# Mutations in a nanobody designed against the bacterial UPF0102 protein DEW46_10435

Target sequence: MLRLTSNELLHRQPSQASRDAIGRYGERAAARYLKRHGFRIVYRNFRVPAGELDLVAREGEELVFVEVKTRRRGHLRGRPMDAVDQAKQRKIVRAALAYLRLLGHPEIRFRFDVVEVWMSEEGRYPKCHLIREAFTMPADWRY

Starting nanobody, numbered sequentially along the chain: QVQLQESGGGLVQPGGSLRLSCAASGTSRSLYFIGWYRQAPGKERELVASISRGGETIYAESVEGRFTISRDNVKNTLYLQMNSLKPEDTAMYYCRDFLWDSWGQGTQVTVSS

Here is the predicted structure of the unmutated complex.
């Protein structure tokens, strides 16, 4: 096996730094996409012990909690990304409730969206797809 | 919508202090979840401190223990008390509302001998 410097490892194999950079690039692409489609981004990378929110946005009078899923395009184009699993959904909902509490429990409508970001081949702009109301708050959870 | 106006910036020596203010006006008279960002030349804006409607505070590691965020809900004003200032605190400082995505114009803080 060829031994590589830390800098060469970042260029040859995915590292934690490389995967983090891909995630941040995907989130920036999602934010640009949302802005072009009339959203306003009010918070990025909100973190609390209960969970995380990738983007918090507004569409008109609605507060939108956005999960960003990023995937490199593969040879099998058109395959759907996996849905946000139930455990992840619960963490997102808990983080959203924390955000709303920080706002002082405003009387505002909110929803949970997903933006799928398909990383392009070299030199191409990433493709984004908005899934409105990708999941909802569980019925037994109260706002 | 809330409109935001910063003030209180200036030139100060290392180790000195400044108090920034952010006045809120417009159709929303209440401050909600709100915070201070800063932007040094050639860098991206970064969150410095935030304060919830209920007064809970969060600080960036780089300023914890030196900066204190506070709010006056009667005056609809946000404050940032900055103590023990360092040259790396030199930046344009902005306040931002996390409900309406409103930003102020910014106030310059320069820490220099």
């Amino acid at each position: 096996m060829l031994r590589l410097t830390s800098n060469e490892l970042l260029h040859r194999q995915p590292s934690q730094a490389s995967r983090d950079a891909i995630g941040r690039y995907g989130e920036r692409a999602a934010a640009r996409y949302l802005k072009r489609h009339g959203f306003r981004i009010v918070y990025r990378n909100f973190r609390v012990p209960a969970g995380e929110l990738d983007l918090v946005a507004r569409e008109g009078e609605e507060l939108v909690f956005v999960e960003v899923k990023t995937r490199r395009r593969g040879h099998l184009r058109g395959r759907p990304m996996d849905a946000v699993d139930q455990a992840k959904q619960r963490k997102i909902v808990r983080a959203a409730l924390a955000y709303l509490r920080l706002l002082g429990h405003p009387e505002i409508r909110f929803r949970f969206d997903v933006v799928e970001v398909w990383m392009s081949e070299e030199g191409r702009y990433p493709k984004c797809h908005l899934i409105r109301e990708a999941f909802t708050m569980p019925a037994d959870w109260r706002y | 919508q809330v409109q935001l106006q910063e003030s209180g910036g200036g030139l100060v020596q290392p180790g000195g202090s400044l108090r920034l203010s952010c006045a809120a006006s417009g159709t929303s008279r209440s401050l909600y979840f709100i915070g201070w960002y800063r932007q040094a030349p050639g860098k991206e804006r970064e969150l410095v401190a935030s304060i919830s409607r209920g007064g809970e505070t969060i600080y960036a590691e780089s300023v914890e223990g030196r900066f204190t965020i506070s709010r006056d809900n009667v005056k609809n004003t946000l404050y940032l008390q900055m103590n023990s200032l360092k040259p790396e605190d030199t930046a344009m400082y902005y306040c931002r509302d996390f409900l309406w995505d409103s930003w102020g114009q910014g106030t310059q803080v320069t820490v220099s001998s």

All structures and outcomes below were predicted rather than measured, and may not reflect real binding.

## S52V

S52V replaced the binder's CDR2 residue Ser52, which rested against target Leu102. Relative to the starting sequence, the mutation made the predicted interaction much weaker. No reliable complex was obtained, possibly because the branched valine did not fit beside Leu102.

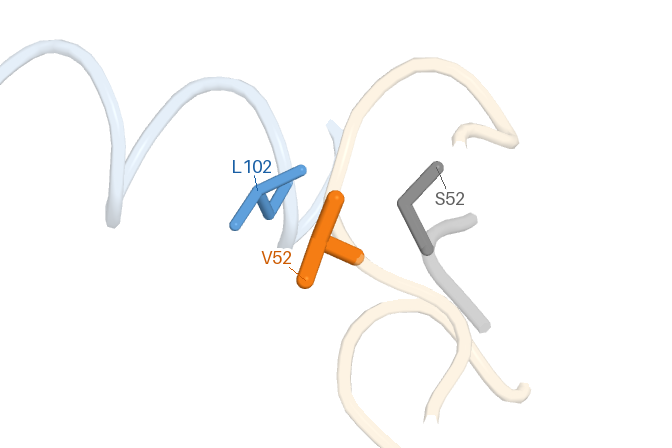
S52V overlaid on the earlier pose, with the old side chain in gray, the new one in orange and target Leu102 in blue. Only one of the repeated predictions is pictured each time, with dashes for its possible hydrogen bonds; some don't hold up in repeat predictions, and the text doesn't count them.

## S52G

S52G removed the same serine side chain from beside target Leu102. Predicted binding improved, and this variant became the parent sequence. Gly52 only grazed Leu102, while binder Arg96 gained a hydrogen bond to the backbone of target Val42. Less bulk may have let the nanobody settle more favorably.

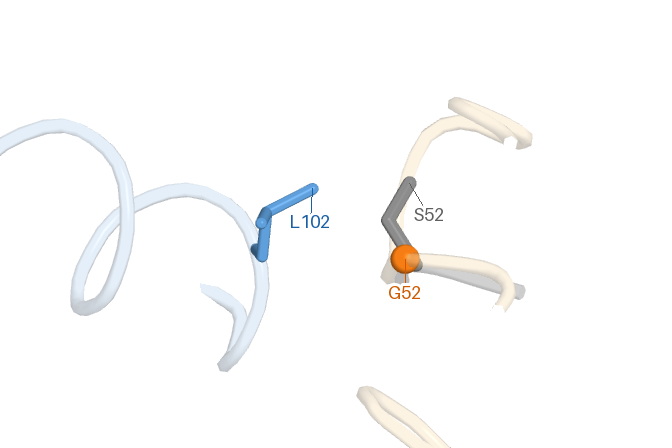
S52G beside target Leu102.

## G52N

G52N put an amide side chain on binder Gly52, which had minimal contact with target Leu102. This variant was predicted to bind far more weakly than the parent sequence. Its placement was uncertain, again suggesting limited room at this position.

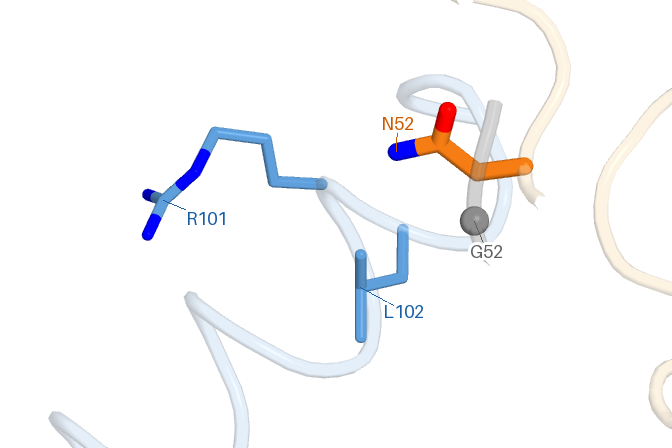
G52N with target Arg101 and Leu102.

## F33L

F33L replaced the binder's CDR1 residue Phe33, which contacted target Tyr43, Phe46, Tyr99, Leu102 and Leu103. The mutation greatly weakened the modelled interaction relative to the parent sequence. No dependable binding geometry emerged. Leucine, although hydrophobic, probably could not fill this patch as the flat ring did.

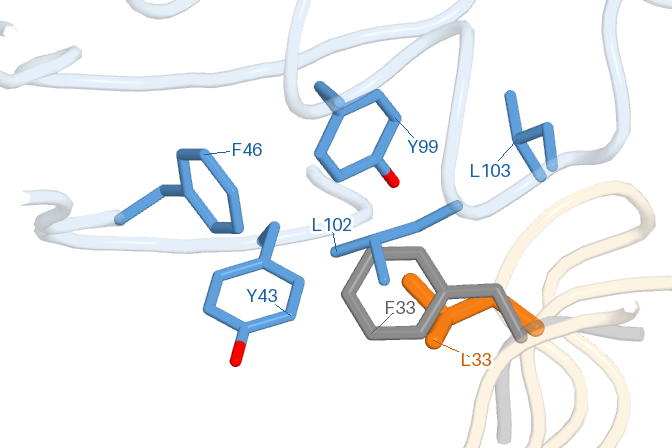
F33L among target Tyr43, Phe46, Tyr99, Leu102 and Leu103.

## W100F

W100F shrank the binder's CDR3 residue Trp100, which lay against target Arg58. Computed binding improved, and the mutation joined S52G in the parent sequence. Phe100 scarcely reached Arg58, so the tryptophan contact appeared dispensable, although the contacts did not explain the gain.

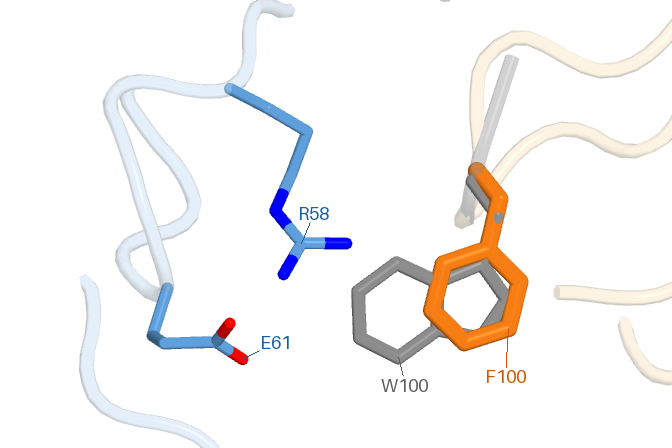
W100F with target Arg58 and Glu61.

## R96F

R96F replaced the binder's CDR3 residue Arg96, which hydrogen-bonded to the backbone of target Ile41 and Val42 and packed against Val42. This variant was expected to bind more weakly than the parent sequence. Phe96 kept the packing but could not make the hydrogen bonds, and the nanobody shifted.

Binder Tyr37 gained a hydrogen bond to the target Val42 backbone, binder Glu44 a salt bridge with target Arg44, and binder Ile58 a contact with target Phe46. However, binder Phe33 left Phe46, and binder Phe98 lost its backbone hydrogen bond to target Tyr99. The new contacts apparently did not offset the losses.

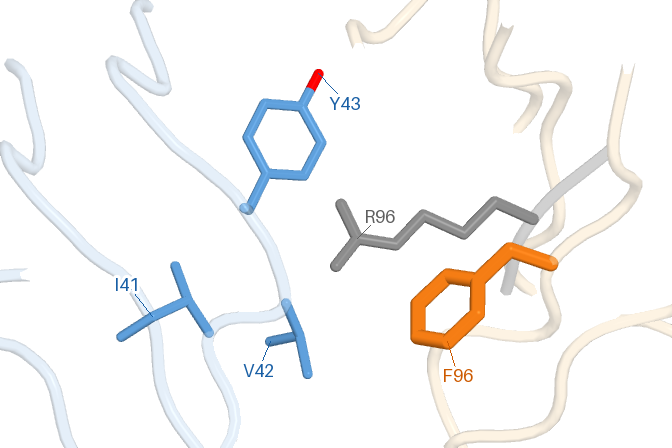
R96F beside target Ile41, Val42 and Tyr43.

## F33N and I58T

F33N and I58T replaced binder Phe33, seated in the target's hydrophobic patch, and binder Ile58, which brushed target Phe46 and Leu102. Together they made the predicted interaction much weaker than that of the parent sequence. The complex could not be modelled reliably. Loss of the ring was a plausible cause given F33L, but neither mutation was tested alone.

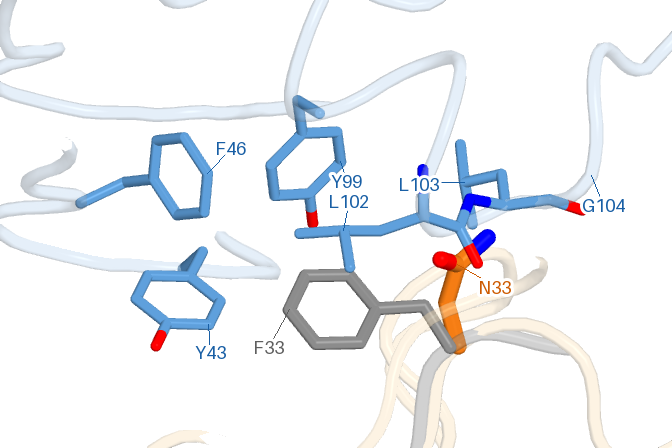
F33N overlaid on the earlier pose, with target Tyr43, Phe46, Tyr99, Leu102 and Leu103.

## R53T and L99F

R53T and L99F changed two binder residues touching target Leu103. Arg53 also contacted target Gly104 and shared a backbone-to-backbone hydrogen bond with target Leu102, while the Leu99 backbone bonded to target Arg58. Modelled binding was severely impaired.

Both backbone bonds survived, Thr53 added hydrogen bonds to the target backbone at Leu102 and Gly104, and binder Phe98 gained contact with target Val42. However, both mutated residues left Leu103, with Phe99 meeting target Pro106 instead. Binder Phe33 also lost target Phe46, and Phe98 lost its bond to target Tyr99. Disturbed hydrophobic packing may have outweighed the added bonds.

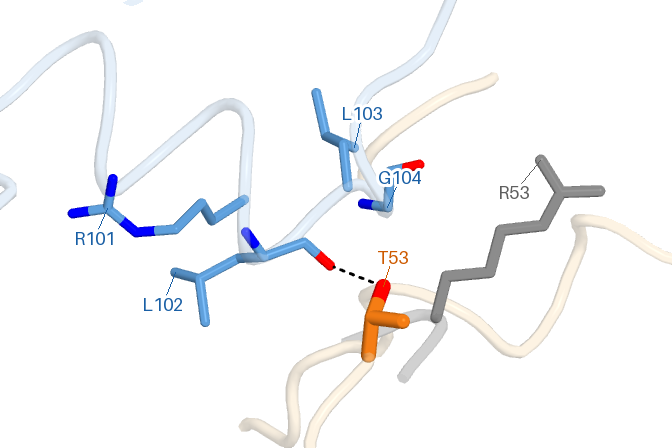
R53T with target Arg101, Leu102, Leu103 and Gly104.

## S50Y and L99Y

S50Y and L99Y enlarged binder Ser50, which lightly touched target Tyr43, and binder Leu99, which engaged target Arg58 and Leu103. This variant was predicted to bind far more weakly than the parent sequence. It had no well-defined position on the target, and either tyrosine could have crowded the interface.

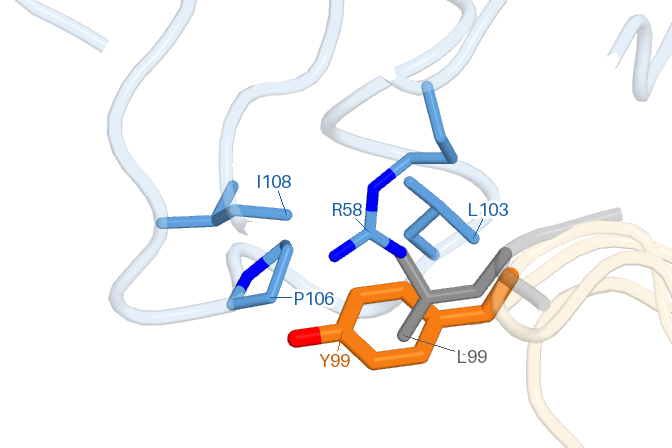
L99Y overlaid on the earlier pose, with target Arg58, Leu103, Pro106 and Ile108.

## S28V and S30T

S28V and S30T replaced two serines in the binder's CDR1, neither in consistent contact with the target. The pair strengthened the predicted interaction and entered the parent sequence. The new residues also lacked stable target contacts. Their β-branched side chains may have influenced loop shape, but the contacts offered no explanation.

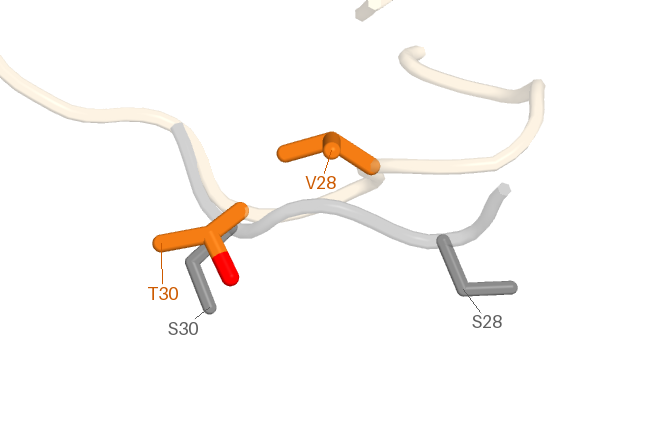
S28V and S30T, with the old binder overlaid on the new pose and no target residue near enough to draw.

## F98V

F98V replaced the binder's CDR3 residue Phe98, which packed against target Tyr43 and hydrogen-bonded through its backbone to target Tyr99. Computed binding was greatly impaired. No trustworthy pose resulted, suggesting that valine could not stand in for the ring against Tyr43.

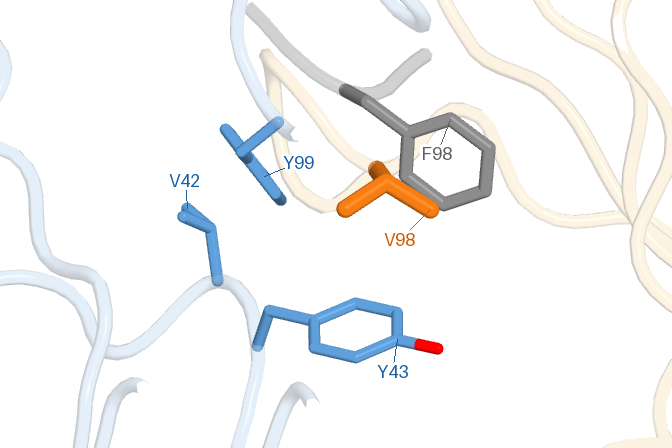
F98V with target Val42, Tyr43 and Tyr99.

## Y32Q

Y32Q replaced the binder's CDR1 residue Tyr32, which rested on target Leu103. This variant was expected to bind much more weakly than the parent sequence. Gln32 still touched Leu103, but binder Arg53 no longer did, and binder Asp101 lost contact with target Val42. A flexible, polar side chain probably covered the leucine less well than a ring.

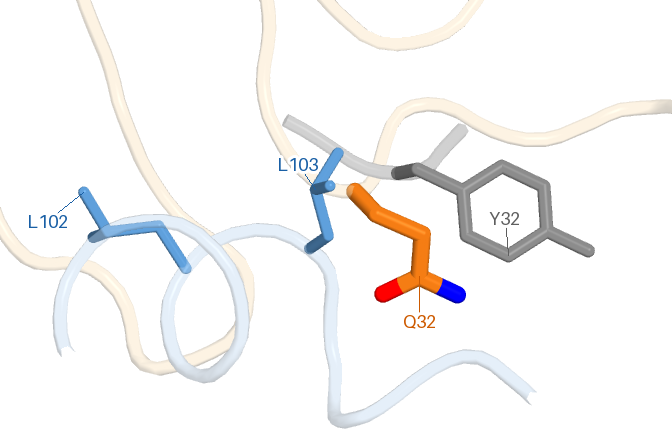
Y32Q beside target Leu102 and Leu103.

## S50R and F98Y

S50R and F98Y altered two binder neighbors of target Tyr43: Ser50 grazed it and Phe98 packed against it. Relative to the parent sequence, they weakened the modelled interaction. Arg50 gained packing and a hydrogen bond with Tyr43, and Tyr98 kept the phenylalanine's contacts, so the contacts did not explain the decline. Burying either new polar group may have carried a cost.

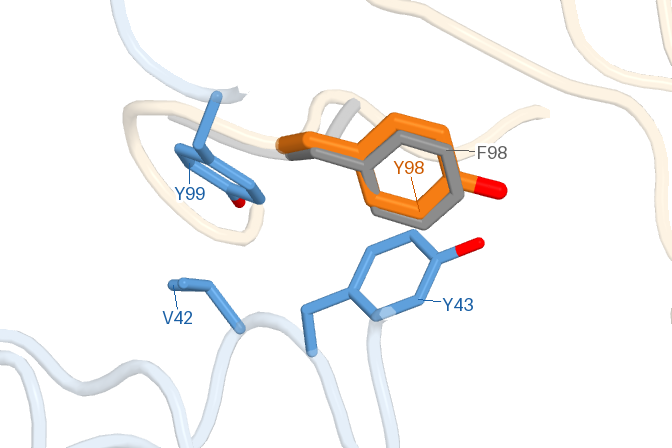
F98Y with target Val42, Tyr43 and Tyr99.

## G52Q

G52Q added a long polar side chain to binder Gly52, which just reached target Leu102. Predicted binding was sharply impaired. As with valine and asparagine, the nanobody could not be placed with confidence, consistent with crowding.

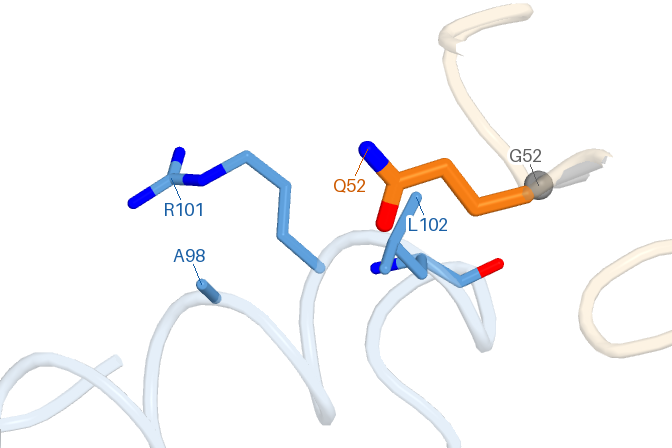
G52Q overlaid on the earlier pose, with target Ala98, Arg101 and Leu102.

## V28T

V28T exchanged a methyl for a hydroxyl on binder Val28, which had no persistent target contact. This variant was computed to bind more weakly than the parent sequence. Thr28 likewise stayed off the interface, while binder Tyr32 gained contact with target Gly104 and binder Arg53 lost target Leu103. Because both residues are β-branched, hydrophobicity at position 28 may have mattered indirectly.

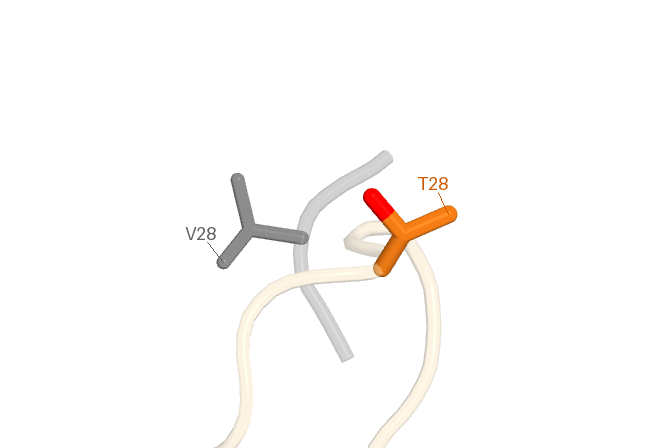
V28T, with the old binder overlaid on the new pose and no target residue near enough to draw.

## G52S

G52S restored the original serine in place of binder Gly52, which skimmed target Leu102. The reversion made the predicted interaction weaker than that of the parent sequence. Ser52 packed against Leu102 again, but binder Glu56 lost its contact there, suggesting that even a small side chain hindered the loop's approach.

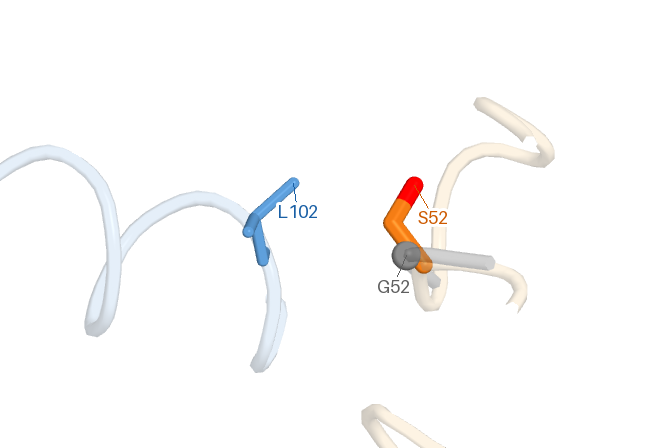
G52S beside target Leu102.

## S28V, S30T, S52G and W100F combined

The best design carried these four mutations and was predicted to bind far more strongly than the starting nanobody, with a confidently modelled interface.

Final sequence: QVQLQESGGGLVQPGGSLRLSCAASGTVRTLYFIGWYRQAPGKERELVASIGRGGETIYAESVEGRFTISRDNVKNTLYLQMNSLKPEDTAMYYCRDFLFDSWGQGTQVTVSS

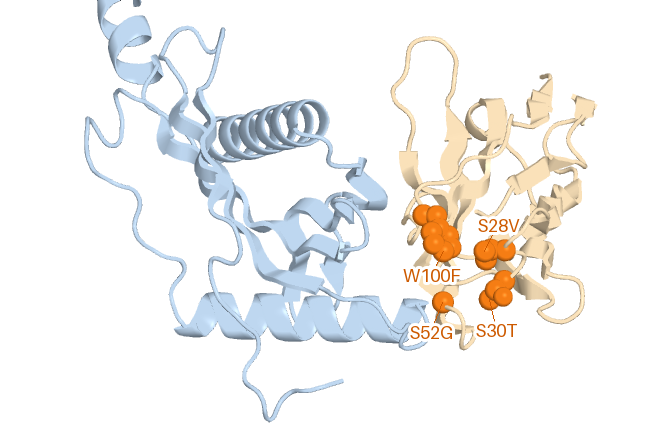
The final complex, with the target in pale blue, the binder in pale orange and the side chains that differ from the start as orange spheres.

## What the predictions favored

The predictions favored hydrophobic coverage of target Tyr43, Phe46, Tyr99, Leu102 and Leu103. Binder Phe33 spanned this patch, with Phe98 on target Tyr43 and both Tyr32 and Leu99 on target Leu103. Polar anchors surrounded it: binder Arg96 donated hydrogen bonds to the target strand at Ile41 and Val42, and the binder backbone at positions 53, 98 and 99 bonded to target Leu102, Tyr99 and Arg58, respectively.

Elsewhere on the binder, the predictions preferred glycine at 52, phenylalanine over tryptophan at 100, and valine at 28 alongside Thr30, whose own contribution was not isolated. They disfavored every side chain tried at 52, loss of the ring at 32, 33 or 98, phenylalanine at 96, and the paired mutations that enlarged 50 or 99. Extra hydrogen bonds alone were no assurance of stronger predicted binding.